# Reshaping a minibinder for Hbs

Our target was the bacterial nucleoid protein Hbs.

Target sequence: MNKGELVDEISKKAEVTKKQADAVLSAALEAIMDAVASGDKVTLVGFGSFESRERKAREGRNPKTGDKMEIPETTVPAFSAGKSFKELVAERNGK

Starting binder sequence: SVKDLMLDAFEEAMREITDDPDARIEAEEDGEGNITPFFYNVSIENMALIILAGSVIVLKRAQ

Predicted complex (target, then binder):
């Protein structure tokens, strides 16, 4: 599913035009990007949270040799799925 | 698993949203069993789009 297909889903669910859905979706994505880039966290209750997390320098293991290796510090985008969202996925998978 | 279903859908959406061959998702499990996908070589804006699009995929697929 790409952005255009997601816009189609939104337009159907919200009963708006595709142009309106695209404008709202684009504004929402930009707002999330601005907040997360500033070190803030965007939480959508019942769905999940968007944030940046610092991945500290840490020891890992080379899966081929088993030797310790260092993984350098970095800051990356992350998503934390909410409990309700995870439960919905589990229910639809037939658990 | 729920983790595998979600990650498969997010990876599918990522391949349709970005053409960066170095873009990837890695999930990390904490000491309490919580799973956090991390996005490498993916903009914050594209991560949000991937999560939203992938969430629709996983919910349609998992019926």

Every structure here, and every verdict on whether a change strengthened, weakened or preserved binding, came from computation rather than measurement.

## The second helix and the strand beside it

We began with I51->T, in the binder's second helix, where isoleucine lay against target F47, F50 and F79. The binder bearing I51->T was predicted to stick better than the starting design, and it became the running best.

Threonine kept all three phenylalanines as neighbors. Elsewhere, binder M6 reached target A81, while binder I35 made a backbone hydrogen bond to A81 and touched target K86. Perhaps the smaller side chain let the two proteins settle closer together.

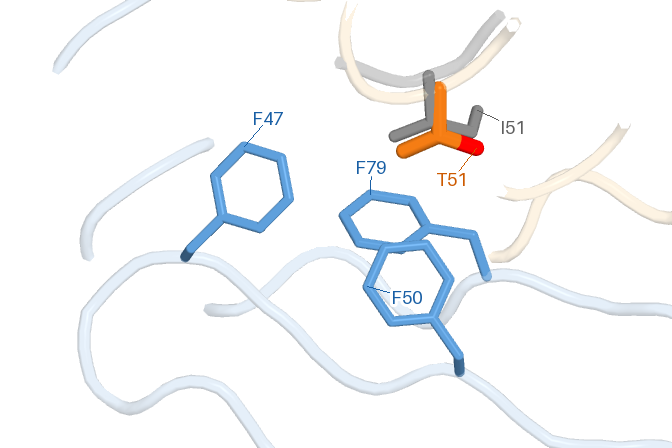
Binder I51->T among target F47, F50 and F79, with the old side chain gray, the new one orange and target residues blue. In every panel, a dashed line is a polar contact in that particular model; the text follows the consensus of the predictions, so the two can differ.

The next mutant combined P37->F, in the second strand, with I44->P and V58->A, in the second helix. P37 had leaned on target F79 and paired with its backbone, I44 had touched target M33, V36, A37 and P77, and V58 had met target V89. The trio was a predicted gain for binding, and all three were carried forward.

F37 kept the backbone pairing, P44 lost only target A37, and A58 hardly reached V89. Binder E26 gained a salt bridge to target R55, and binder T36 a hydrogen bond to target S80. This mutant alone could not tell us which change helped.

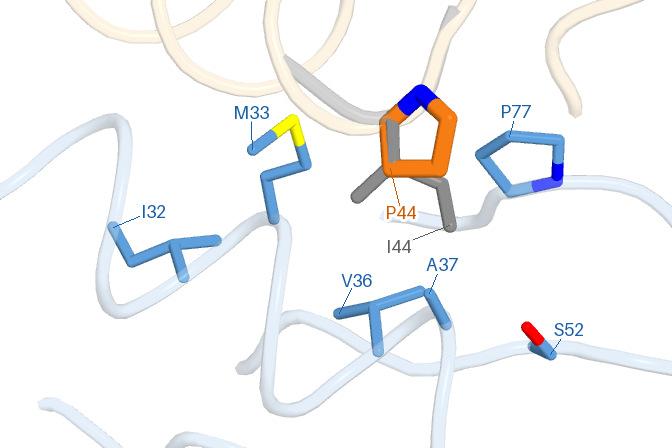
Binder I44->P near target M33, V36, A37 and P77.

Then came F10->I in the first helix, F39->Y in the second strand and L49->V in the second helix. The old residues had contacted, respectively, target F79, target P77, and target K3 and L29. In the model, these changes appeared to leave the binder worse at binding, so they were dropped.

Y39 and V49 kept their partners, but I10 had no stable contact, and binder T51 lost target F47. Thinner packing around the target's aromatic rings may have been the cost.

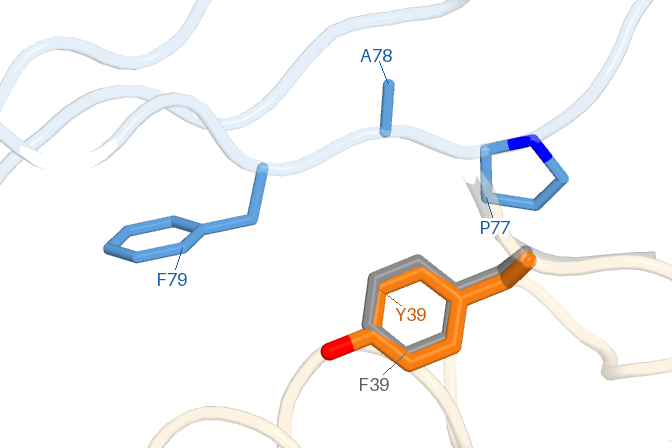
Binder F39->Y beside target P77, A78 and F79.

What about L49->F alone, enlarging the leucine that rested on target K3 and L29? When we put it into the binder, predicted affinity fell, and leucine stayed.

The ring kept both contacts and added target N2 and L6, so touching more residues was no guarantee of improvement. A rigid ring may simply have fitted this spot less comfortably.

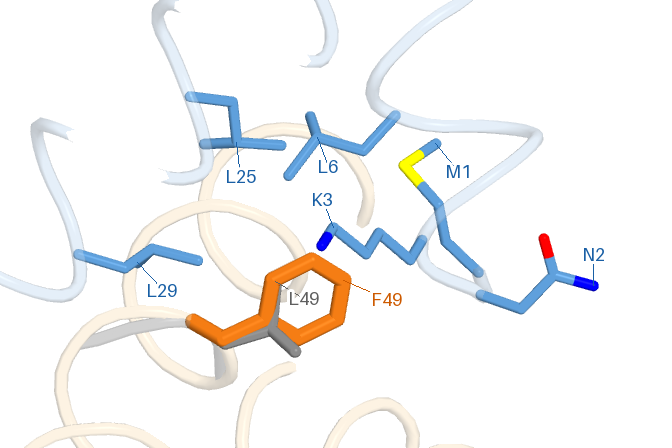
Binder L49->F among target N2, K3, L6 and L29.

## A binder loop and the target's amino terminus

D22->N removed a charge from a loop residue with no lasting hold on the target. This mutant was predicted to stick about as well as the running best and was not kept. Asparagine found no partner either, which probably explained the indifference.

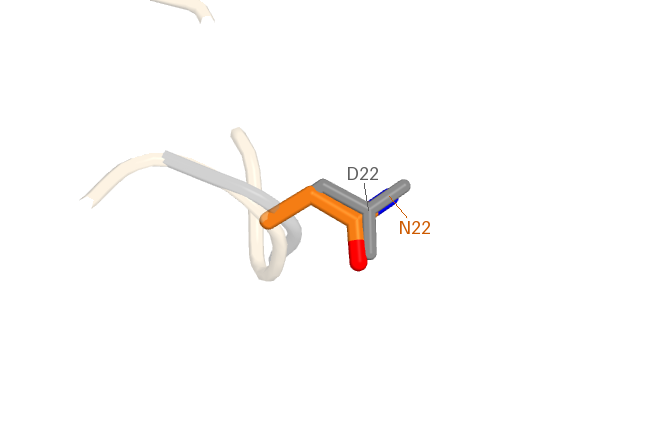
Binder D22->N, with no target residue near enough to draw.

Next, L5->A and E16->Q in the first helix came with L52->I in the second. L5 had touched target N93, and L52 target F47. E16 had hydrogen-bonded to the backbone of target M1 and N2, close to the like charge of target E5. The combination was roughly binding-neutral in the prediction, and the running best stood.

A5 only grazed the target, Q16 bonded to M1 alone, and I52 shifted to target L6. Relief from charge repulsion might have offset the weakened contacts.

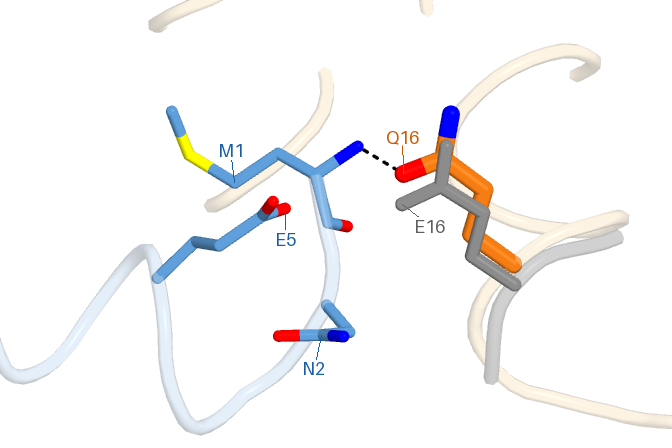
Binder E16->Q near target M1, N2 and E5.

Another mutant joined E16->M and L49->F, at those sites by the target's amino terminus, to A62->Q, where the binder's tail rested on target R92. In the model, this appeared to leave a weaker binder, and it was set aside.

M16 touched target M1 without the hydrogen bonds, F49 again spread onto target N2 and L6, and Q62 stayed on R92, while binder L59 stopped packing there. Since L49->F had hurt alone, it was a plausible contributor.

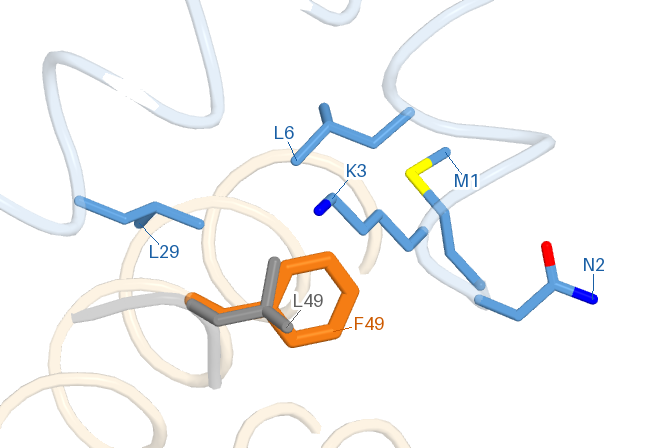
Binder L49->F with target M1, N2, K3, L6 and L29.

## Around the rim

Y40->H replaced a second-strand tyrosine that hydrogen-bonded to target R55 and lay on target V76. With histidine in place, computed affinity roughly held, and tyrosine was retained. Histidine only brushed those residues, suggesting that the original contacts contributed little.

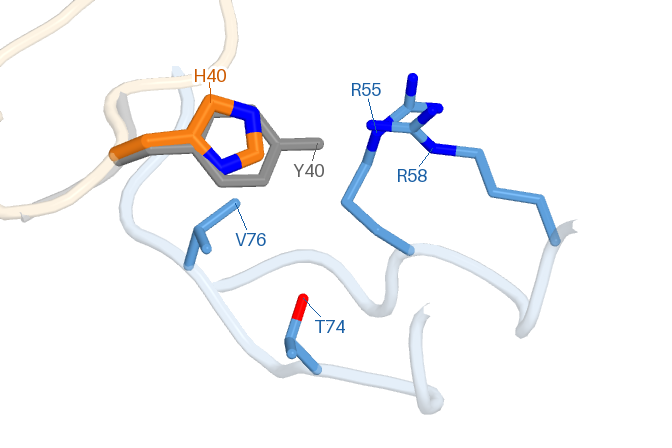
Binder Y40->H near target R55, R58, T74 and V76.

At the binder's tip, Q63->D altered a residue that just skimmed target R92. The resulting binder was expected to stick about as well as the running best, which stayed unchanged. You might have imagined a salt bridge, but aspartate made no consistent contact, perhaps because chain ends tend to be mobile.

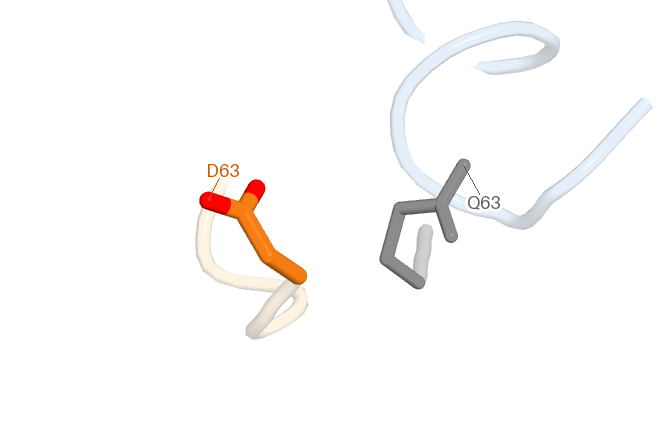
Binder Q63->D, with the old binder overlaid on the new pose and no target residue within drawing range.

I57->V trimmed a second-helix side chain resting on target M1. It was computed to be about binding-neutral and was not adopted. Valine scarcely reached the methionine, so that contact seemed dispensable.

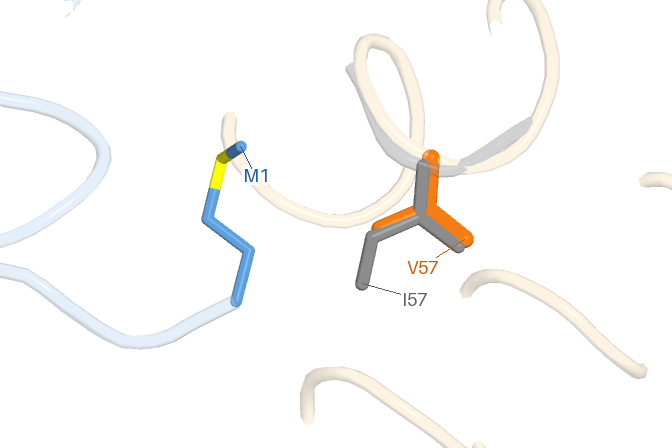
Binder I57->V beside target M1.

V2->E put a charge at the start of the first helix, where valine touched target K86, V89 and A90. The modelled binder appeared no better or worse at binding, and valine remained.

Glutamate kept K86 and A90 but lost V89, while binder E29 formed a salt bridge with target K86. Those effects may have cancelled.

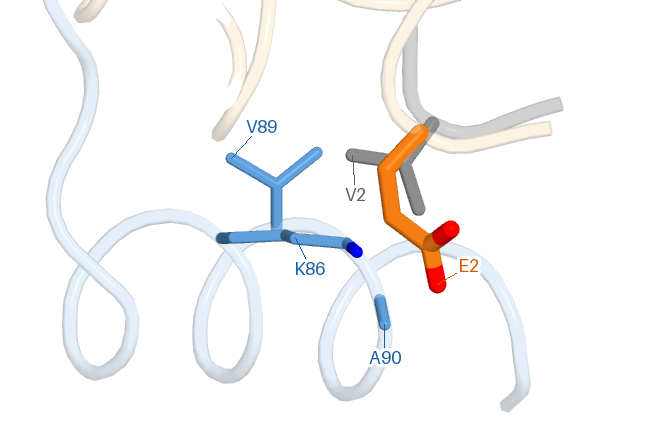
Binder V2->E near target K86, V89 and A90.

Farther along that helix, A13->I enlarged an alanine in faint contact with target M1. When isoleucine went in, predicted affinity dropped, and the change was discarded.

I13 did press against M1, but binder E16 lost its hydrogen bond to the backbone of target N2. The added bulk may have nudged the target's amino terminus aside.

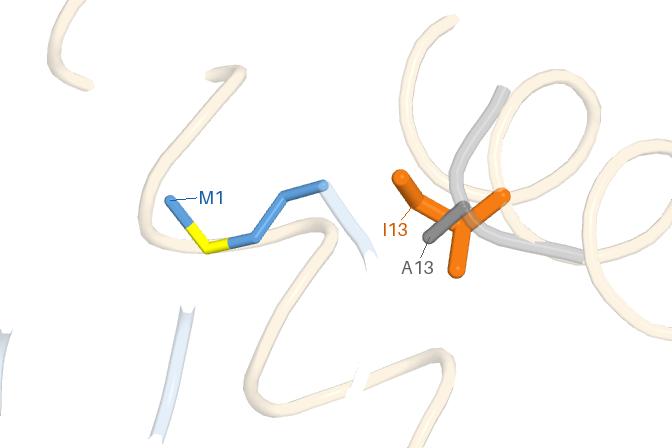
Binder A13->I next to target M1.

## Across the hydrophobic face

We then came to F38->W in the second strand, with A48->L and L59->E in the second helix. F38 had covered target R53, R55, V76 and A78, and A48 had touched target I32. L59 had nestled among target F85, L88, V89 and R92. The binder bearing all three was predicted to stick worse than the running best and went no further.

W38 kept its neighbors, and L48 added target L29, M33 and F50. E59 formed a salt bridge to target K13 but retained only L88 from its old patch, and binder E28 lost its bridge to target R55. Either the charge at 59 or crowding from the larger residues could have been responsible.

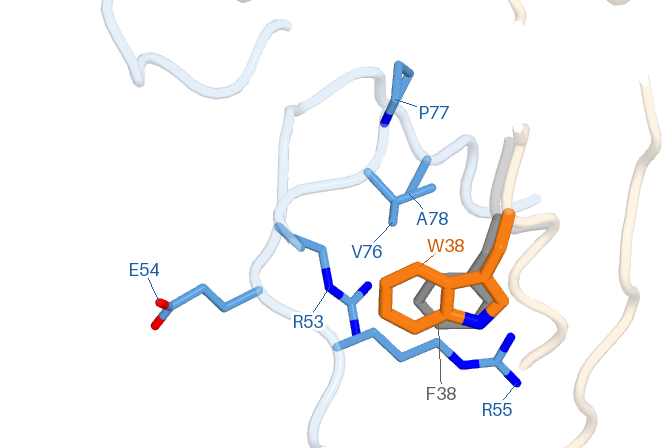
Binder F38->W against target R53, R55, V76 and A78.

The following mutant combined L5->E, Y40->H and, in the second helix, A53->V. L5 had contacted target N93, Y40 target R55 and V76, and A53 target M1. Together they were a predicted loss for binding, and none was kept.

Binder E5 hydrogen-bonded to N93, H40 again made only glancing contacts, and V53 added target L6. Because Y40->H alone had been about neutral, suspicion fell on the other two or on the combination, though the contacts offered no clear cause.

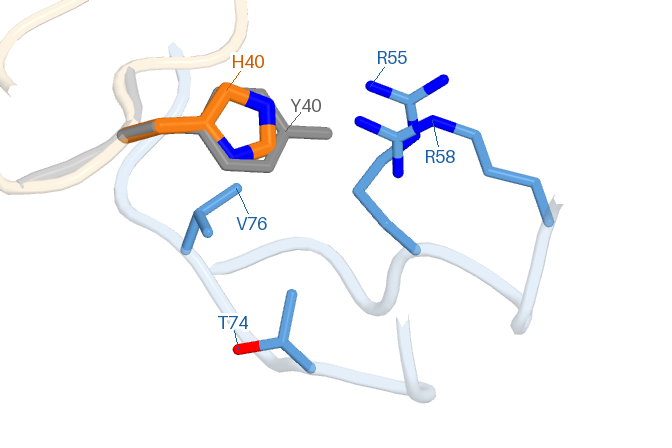
Binder Y40->H in this combination, with target R55, R58, T74 and V76.

A58->V restored the starting residue in the second helix, where alanine hardly reached target V89. In the model, it appeared to leave the binder better at binding, and this became the running best.

Valine contacted both target F85 and V89, probably filling a hydrophobic gap. That suggested the earlier trio had succeeded despite V58->A.

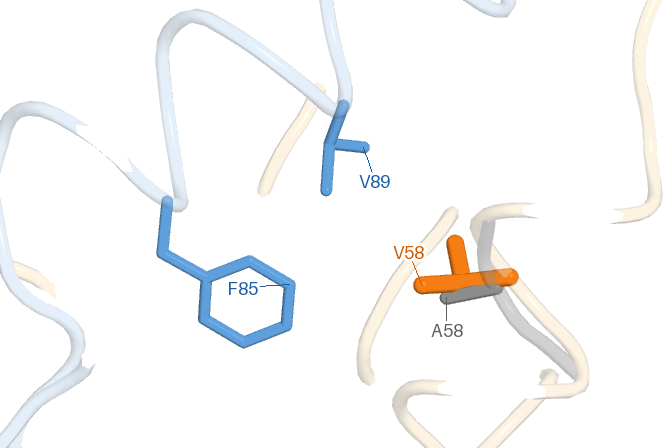
Binder A58->V beside target F85 and V89.

Nearby in the same helix, V56->P replaced a valine lying against target M1 and E9. When proline went in, predicted affinity fell sharply, and the change was rejected.

P56 kept only M1, and binder L59 lost target F85, V89 and its backbone hydrogen bond to target R92. Proline lacks the amide hydrogen a helix needs, so it likely distorted this stretch. Binder P44 probably escaped that penalty by sitting near the helix's start.

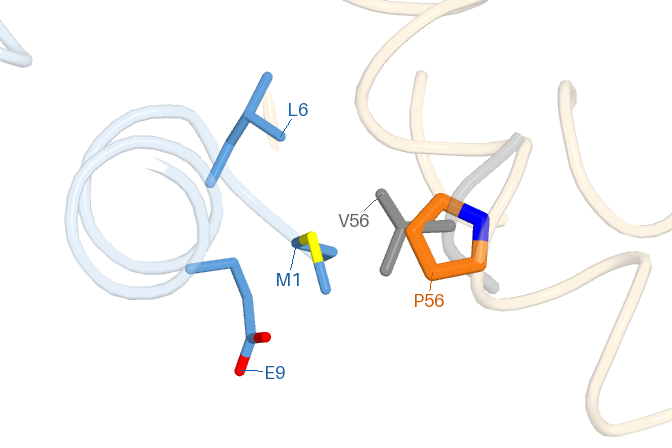
Binder V56->P near target M1, L6 and E9.

## The interface as a whole

The overall best design carried P37->F, I44->P and I51->T, with V58 restored. It was predicted to bind far better than the start, through a confidently modelled interface.

Final binder sequence: SVKDLMLDAFEEAMREITDDPDARIEAEEDGEGNITFFFYNVSPENMALITLAGSVIVLKRAQ

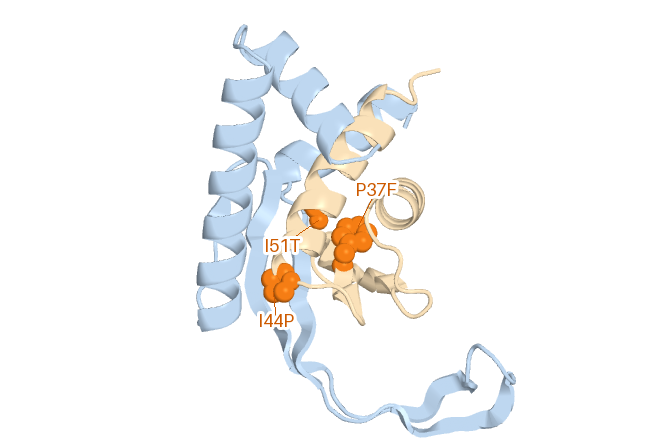
The final complex, with the target pale blue, the binder pale orange and side chains that differ from the start as orange spheres.

So what did Hbs want from a binder? The predictions favored an intact, largely hydrophobic second helix. That meant threonine over isoleucine at binder position 51, among the target's phenylalanines, leucine over phenylalanine at 49, and valine over alanine at 58, with L59 alongside on target F85 and V89.

The favored design also paired the backbones of binder I35, F37 and F39 with target A81, F79 and P77, and offered binder E26 and E28 to target R55. Binder F37 and P44 arrived together, so their separate merits remained unknown. Binder positions 2, 22, 40, 57 and 63 tolerated the single changes tried.

The predictions argued against extra bulk at binder positions 13 and 49, more tentatively against a charge at 59 or losing the ring at 10, and most strongly against proline within the helix at 56.